# Designing a minibinder against the open strand edge of a BTB domain

An exposed β-strand edge poses a double chemical problem. Its backbone amides and carbonyls need partners at the right spacing, while the hydrophobic side chains around it need covering without stranding nearby polar groups away from water. Here that edge belongs to a BTB domain-containing protein from Cellia, and the binder is a 71-residue miniprotein. All structures and outcomes below are computed, and none comes from a binding experiment.

Target sequence: MCKGFHSLQRDGQMVDVTIAAGGKIFKAHKLVLSVCSPYFQKIFLEHPSQHPILFMTDVNSHHMAGLLDFMYSGQVNVKYEDLPNFLKVAEALQVKGLHGEVGSLPVRTRRR

Starting binder: ELKFDEKYGMEVKDKNGNYYIQAIFIFSKKSKEEAIKELKKFFKKVGFSEVEVLEFEEKGKYYYLKIKVKQ

The two are predicted to dock like this:
């Protein structure tokens, strides 16, 4: 199930890519990134490797965590004031469902 | 903590203790020199004293590197 992939990612199990962003380290699955992002798919197909390290320039750890949550679960909680910057990063990484559909994004704000 | 493959990935370790790693810099607005400096700083922080860049390739929107590291 889709939730099963998220559990594996959170526990660092069966991961095959490491992401460094904003001073934090994330582990993930190339297959999930590739399905959710044509940008990542192209990189992984052009550079086959067992376990690459991705250095995310100008992406803070909060945005990277949110993008991973969205890719693995289909939803993310983002502070309202952070939403424009979060969407800018998502667009640059061509994350499906966060690209080209601004008016119907599956995003929740926590601060009421 | 020095167990590389648990935190940072690993490709191959040779008989001399060298690890061969593929690194990709996303949104590469940094110069080649700045990217290499950041990469060396990262591996030094996680316990590698020697970092050698074996390959460097600029792919427009990202840099591709193959490196050799040794503790």
């Amino acid at each position: 199930m889709c939730k099963g992939f998220h559990s594996l990612q959170r526990d660092g199990q069966m991961v095959d890519v490491t992401i460094a962003a904003g001073g934090k380290i994330f582990k993930a699955h190339k297959l999930v990134l590739s399905v959710c992002s044509p940008y990542f798919q192209k990189i992984f197909l052009e550079h086959p490797s067992q376990h690459p390290i991705l250095f995310m320039t100008d992406v803070n750890s909060h945005h990277m965590a949110g993008l991973l949550d969205f890719m693995y679960s289909g939803q993310v909680n983002v502070k309202y004031e952070d939403l424009p910057n979060f969407l800018k990063v998502a667009e640059a990484l061509q994350v499906k469902g966060l690209h080209g559909e601004v008016g119907s994004l599956p995003v929740r704000t926590r601060r009421r | 903590e020095l167990k590389f493959d648990e935190k940072y990935g690993m490709e191959v370790k040779d008989k001399n203790g060298n690890y061969y790693i593929q690194a990709i810099f996303i949104f590469s607005k940094k110069s080649k020199e700045e990217a290499i400096k950041e990469l060396k700083k990262f591996f030094k922080k996680v316990g590698f004293s020697e970092v050698e860049v074996l390959e460097f390739e600029e792919k427009g929107k990202y840099y591709y590197l193959k490196i050799k590291v040794k503790q």

In the starting model, the binder's second strand pairs with the target strand running through Ile53, Leu54 and Phe55. Binder loops and the first helix cover the neighbouring surface. Each trial is compared with the parent sequence, meaning the best design so far, and mutations always refer to the binder.

## 1. F27H

F27H is predicted to improve binding. Phe27, on the binder's second strand, lies against the target's Val59, Ala92 and Leu93. His27 keeps Leu93, adds Met56 and Tyr39, and hydrogen-bonds to that tyrosine, while its backbone pairs with the target's Phe55 and Thr57.

That backbone role belonged to binder Ile26, and the pairing with target Ile53 likewise passes from Gln22 to Ala23, so the strand appears to shift register by one residue. Histidine probably suits this arrangement because its ring can both pack and satisfy a polar neighbour. F27H is carried forward.

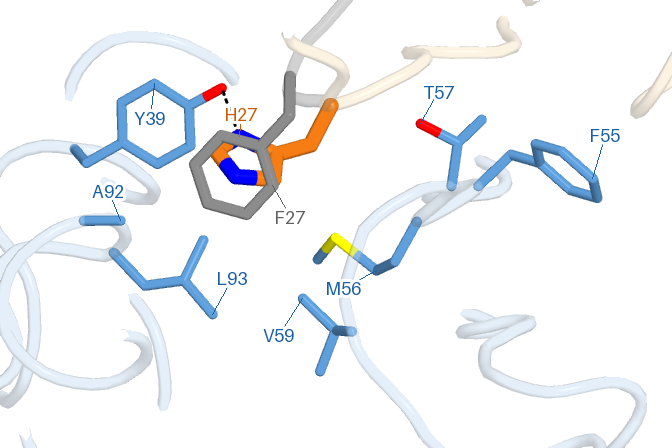
F27H near target Tyr39, Met56, Val59 and Leu93, with the old side chain gray, the new one orange and target residues blue. The close-ups each come from a single predicted structure, whose polar contacts are dashed; the description keeps to bonds found in a majority of the models.

## 2. Y8D and A23P

With Y8D and A23P together, the modelled interface improves. In a binder loop, Tyr8 rests on the target's Lys27 and His51, whereas Asp8 forms a salt bridge with Lys27 and a hydrogen bond with Thr18. Just before the second strand, Pro23 keeps alanine's contact with target Pro52 and its backbone bond to Ile53, and also reaches Ser49.

Charge pairing and a stiffer approach to the strand are both plausible benefits, which this trial cannot separate. Both mutations join the parent sequence.

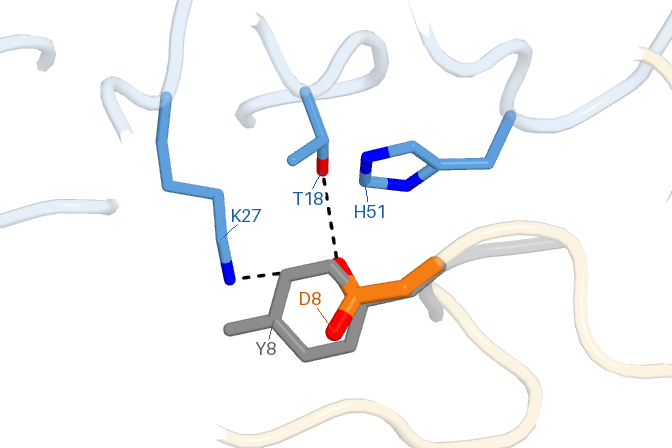
Y8D beside target Thr18, Lys27 and His51.

## 3. A35L and E38F

The modelled interface deteriorates sharply with A35L and E38F, both in the binder's first helix. Leu35 only grazes target Thr57, as alanine does, and Phe38 covers the same Phe55 and Thr57 as glutamate. Meanwhile, binder Pro23 leaves target Ser49 and Pro52, and Ile24 takes over its backbone bond to Ile53. The added bulk may displace the strand, though neither mutation can be blamed individually. The pair is dropped.

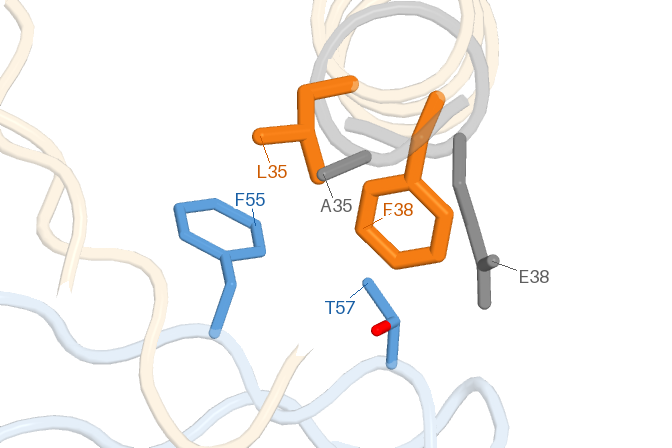
A35L and E38F next to target Phe55 and Thr57.

## 4. L2M

L2M leaves predicted binding essentially unchanged. Near the binder's N-terminus, leucine and methionine both pack against target Ile25, so either flexible hydrophobic side chain seems adequate. The parent sequence keeps Leu2.

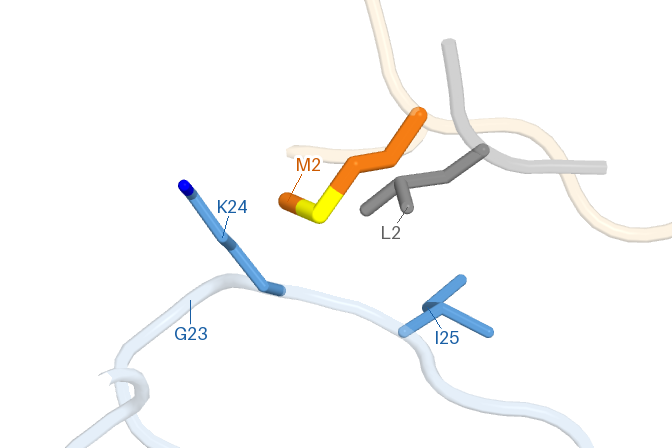
L2M alongside target Gly23, Lys24 and Ile25.

## 5. D8Y

Restoring tyrosine with D8Y makes little difference to the modelled interface. The salt bridge to target Lys27 disappears, but Tyr8 packs on Ile25 and bonds to Thr18 through its backbone. Binder Gln22 and Phe25 also pick up contacts.

Because this variant retains Pro23, it points to A23P as the main source of the predicted gain in trial 2. Asp8 stays, with no clear advantage over tyrosine.

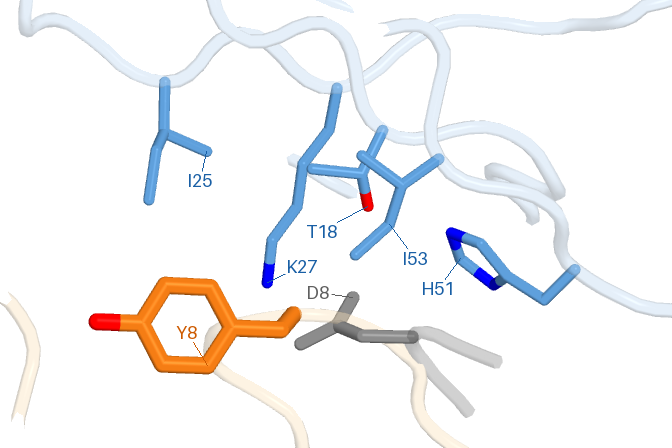
D8Y among target Thr18, Ile25, Lys27, His51 and Ile53.

## 6. G9A and F25R

Combining G9A with F25R is predicted to impair binding severely. No reliable bound arrangement emerges, so the new contacts cannot be described. In the parent sequence, loop residue Gly9 merely brushes target His51. Phe25, on the binder's second strand, nestles among target Ile43, His47, Pro52 and Leu54 while its backbone pairs with Ile53 and Phe55.

Burying arginine's charge in that largely hydrophobic patch would be costly, although losing glycine's backbone freedom could also contribute. Neither mutation is kept.

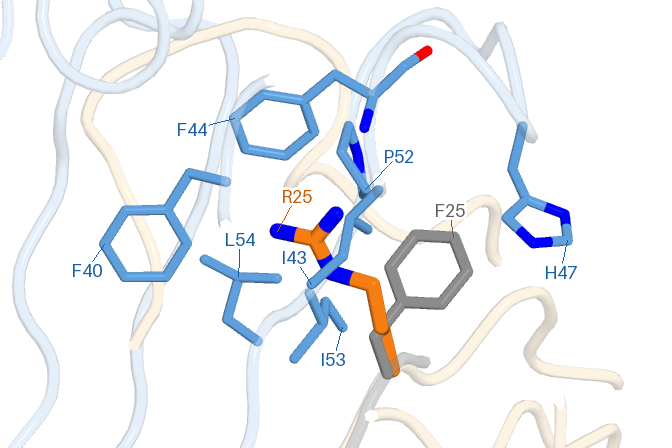
F25R, with the variant laid onto the earlier design's pose, near target Ile43, Phe44, His47, Pro52 and Leu54.

## 7. L39Y

L39Y causes a large deterioration in the modelled interface. This position in the binder's first helix touches target Phe55 with either side chain, but with tyrosine, binder Pro23 loses Ser49, Pro52 and its backbone bond to Ile53 on the target. Leucine's size and shape may be what lets the helix and strand sit against the target together. Leu39 remains.

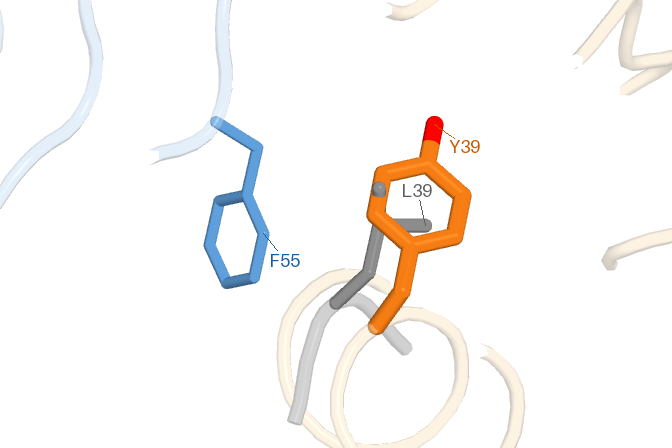
L39Y next to target Phe55.

## 8. I24V

Predicted binding holds about steady with I24V. Valine is one carbon smaller, is still β-branched and suited to the binder's strand, and still packs on target Ile53. Binder His27 loses a backbone hydrogen bond to target Thr57, while Gln22 and Phe25 gain contacts, perhaps compensating. The parent sequence retains Ile24.

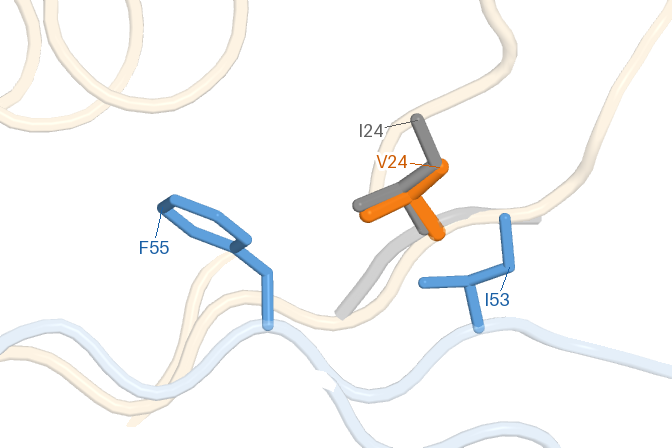
I24V beside target Ile53 and Phe55.

## 9. E38I and L39S

The pair E38I and L39S is predicted to weaken binding greatly. On the binder's helix, Ile38 keeps target Thr57 but loses glutamate's contact with Phe55. Ser39 still touches Phe55, though with far less nonpolar surface than leucine offers. Binder Pro23 also comes off target Pro52.

Poorer coverage of Phe55 is a reasonable explanation, and a new salt bridge from binder Lys30 to target Asp58 does not make up the loss. Both mutations are discarded.

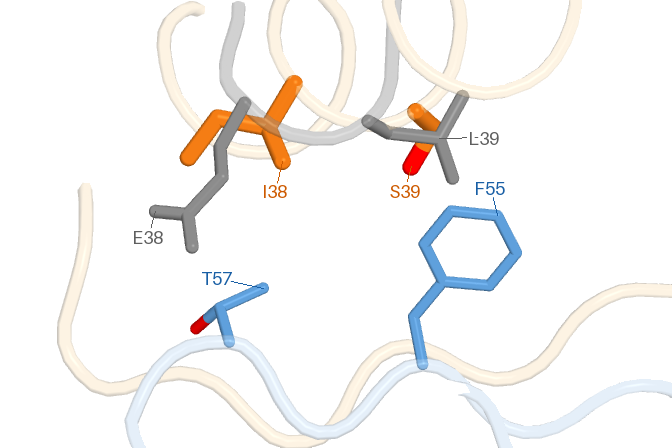
E38I and L39S by target Phe55 and Thr57.

## 10. F4Y and I24Y

With F4Y and I24Y, the modelled interface deteriorates markedly. Binder Phe4 spans target Ile25 and Ile53 from a loop, whereas Tyr4 finds no stable contact. On the strand, Tyr24 keeps target Ile53 and adds Phe55.

The hydroxyl of Tyr4 may be unwelcome between the isoleucines, or the larger Tyr24 may crowd it out, since both positions address Ile53. The parent sequence stands.

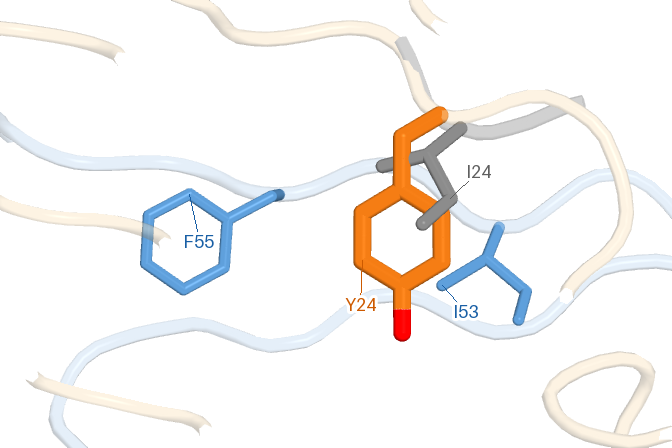
I24Y against target Ile53 and Phe55.

## 11. F42Y and Y62N

F42Y with Y62N substantially impairs predicted binding. Phe42, in the binder's helix, covers target Ala20, Gly23, Ile25 and Phe55, but Tyr42 holds only the last two. In a binder loop, Tyr62 packs on target Tyr39 and Ile43 and hydrogen-bonds to Glu46 and His47. The shorter Asn62 manages only a hydrogen bond to Tyr39.

The strand pairing also slips, with target Ile53 bonding to binder Ile24 in place of Pro23. Either mutation could be responsible, and neither is carried forward.

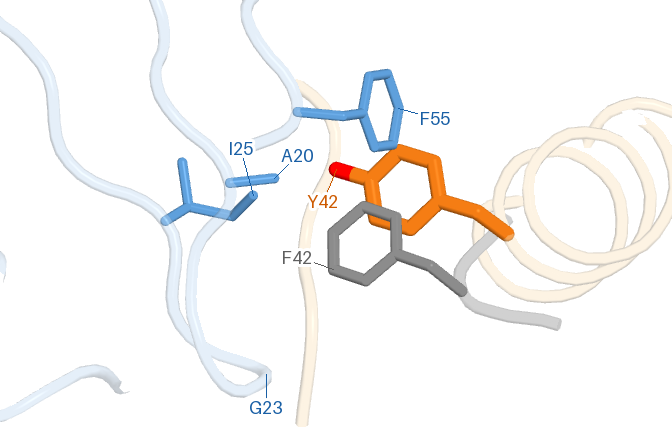
F42Y near target Ala20, Gly23, Ile25 and Phe55.

## 12. S28N

On its own, S28N makes the modelled interface much worse. Ser28, just past the binder's second strand, sits against target Thr57 and hydrogen-bonds to it. Asn28 loses that bond and only skims Thr57 and Asp58. At the strand's other end, Pro23 again gives up its usual contacts and Ile24 pairs with target Ile53.

Serine's short hydroxyl side chain probably helps fix the strand in a way that a longer amide cannot. Ser28 is retained.

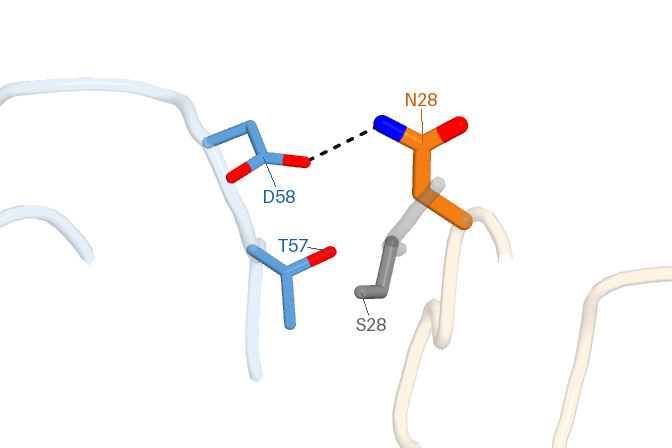
S28N beside target Thr57 and Asp58.

## 13. F25D and E38K

Predicted binding falls steeply with F25D and E38K. Binder Asp25 loses both phenylalanine's hydrophobic packing and its backbone pairing, and only brushes target Phe55. On the helix, Lys38 hardly reaches target Phe55 and Thr57. Pro23 detaches too, although binder Lys30 gains a salt bridge to target Asp58.

As in trial 6, a charge at position 25 is a likely culprit, but a second mutation again prevents a firm assignment. The pair is dropped.

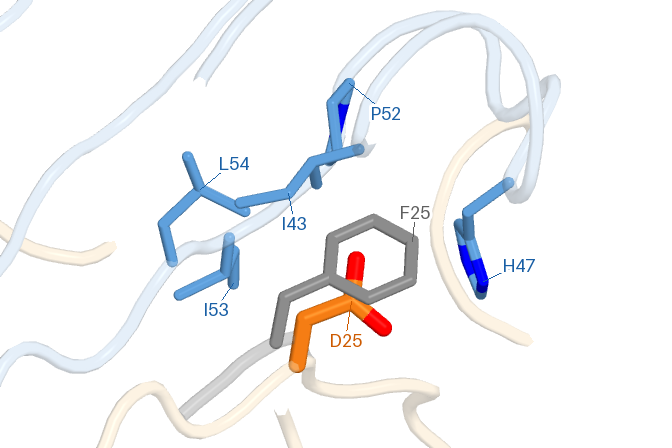
F25D among target Ile43, His47, Pro52, Ile53 and Leu54.

## 14. A35F and L39V

The modelled interface deteriorates strongly under A35F and L39V. On the binder's helix, Phe35 makes fuller contact with target Thr57 than alanine does, and Val39 still touches Phe55. However, binder Ile24 leaves target Ile53, and His27 loses its hydrogen bond to Tyr39 and its backbone pairing with Phe55.

Reshaping this helix face seems to disturb the adjacent strand, whether through bulk at 35 or a shorter, β-branched residue at 39. Neither mutation is adopted.

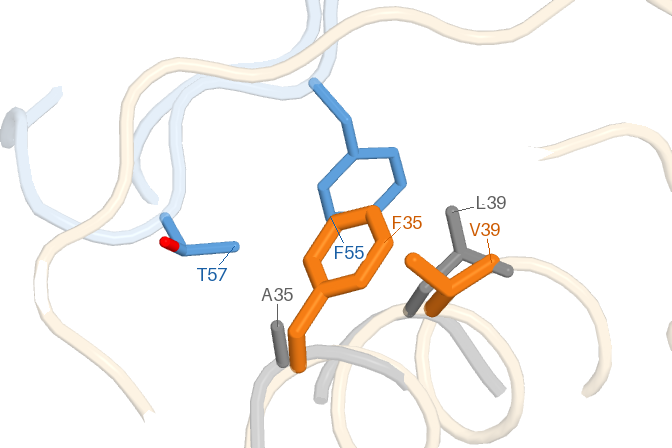
A35F and L39V near target Phe55 and Thr57.

## 15. K7H

K7H has no appreciable effect on predicted binding. This binder loop residue hydrogen-bonds to target His51 through its backbone, which histidine supplies just as lysine does. Lys7 stays.

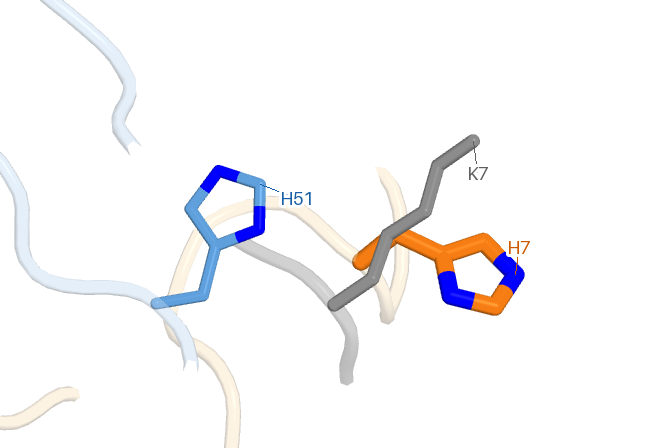
K7H next to target His51.

## 16. D8N

With D8N, the modelled interface is about as good as before. The neutral amide gives up the salt bridge to target Lys27 and the hydrogen bond to Thr18, leaving only glancing contacts with them and His51. This agrees with trial 5, and suggests that these polar interactions barely outweigh what the same groups get from water. The parent sequence keeps Asp8.

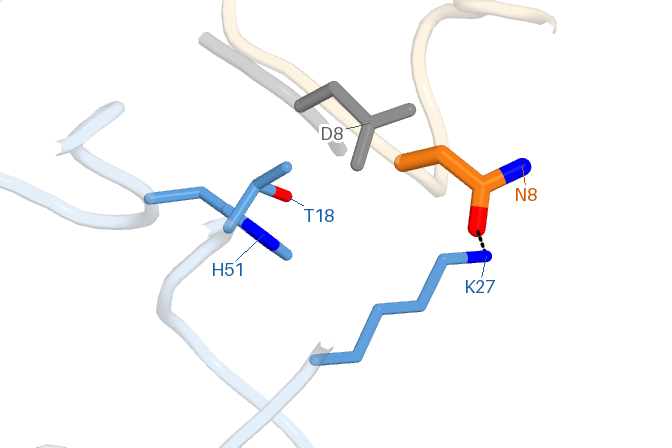
D8N beside target Thr18, Lys27 and His51.

## 17. L2D and F25I

Together, L2D and F25I leave predicted binding roughly level. Binder Asp2 gives up leucine's packing and only grazes target Lys24 and Ile25. On the binder's strand, Ile25 loses target Pro52 but keeps Ile43, His47, Leu54 and the backbone pairing, with small gains and losses elsewhere.

Position 25 therefore seems to need a sizeable hydrophobic side chain, though not necessarily a ring, and the packing at position 2 looks dispensable. The parent sequence is unchanged.

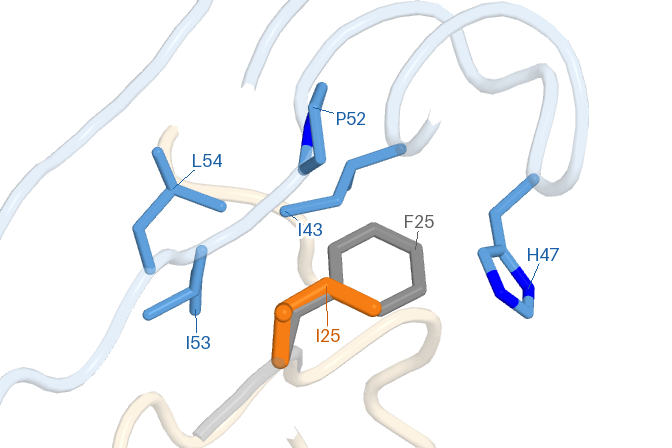
F25I among target Ile43, His47, Pro52, Ile53 and Leu54.

## The final design

The best design is the one from trial 2, carrying Y8D, A23P and F27H. It is predicted to bind far better than the starting binder, and its interface is modelled with confidence.

Final binder: ELKFDEKDGMEVKDKNGNYYIQPIFIHSKKSKEEAIKELKKFFKKVGFSEVEVLEFEEKGKYYYLKIKVKQ

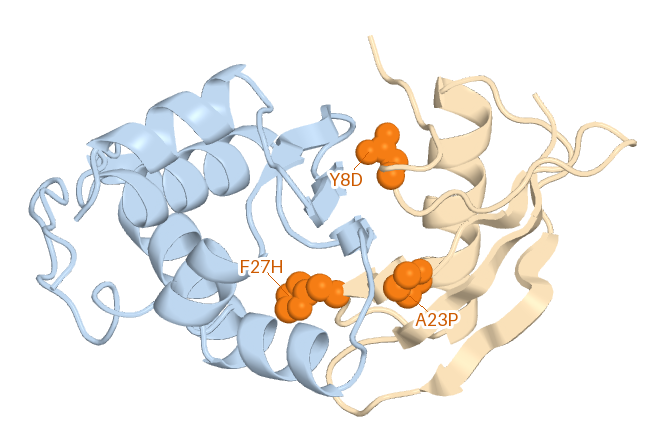
The final complex, with the target pale blue, the binder pale orange and side chains that differ from the start as orange spheres.

## What this target wants from a binder

The predictions favor a binder strand paired along the target's Ile53 to Thr57 and held at both ends. Binder Pro23 sits against target Ser49 and Pro52 at one end. At the other, His27 packs and hydrogen-bonds with target Tyr39, and the small Ser28 bonds to Thr57. Between them, the models favor isoleucine or valine at 24 and phenylalanine or isoleucine at 25.

Around that strand, the favored design covers target Ile25, Ile53 and Phe55 with binder Phe4, Leu39 and Phe42, while Tyr62 offers a ring and a hydroxyl to the region around target Ile43, Glu46 and His47. Binder positions 2, 7 and 8 tolerate the alternatives tried, even at the cost of a salt bridge.

The predictions argue most directly against tyrosine at 39 and asparagine at 28. Paired mutations also caution against charge at 25, bulk at 24 or 35, replacing Glu38, shrinking Leu39 or Tyr62, and adding hydroxyls to Phe4 or Phe42. Many of the poor variants keep their local contacts yet disturb the strand pairing, so check that pairing after any mutation nearby.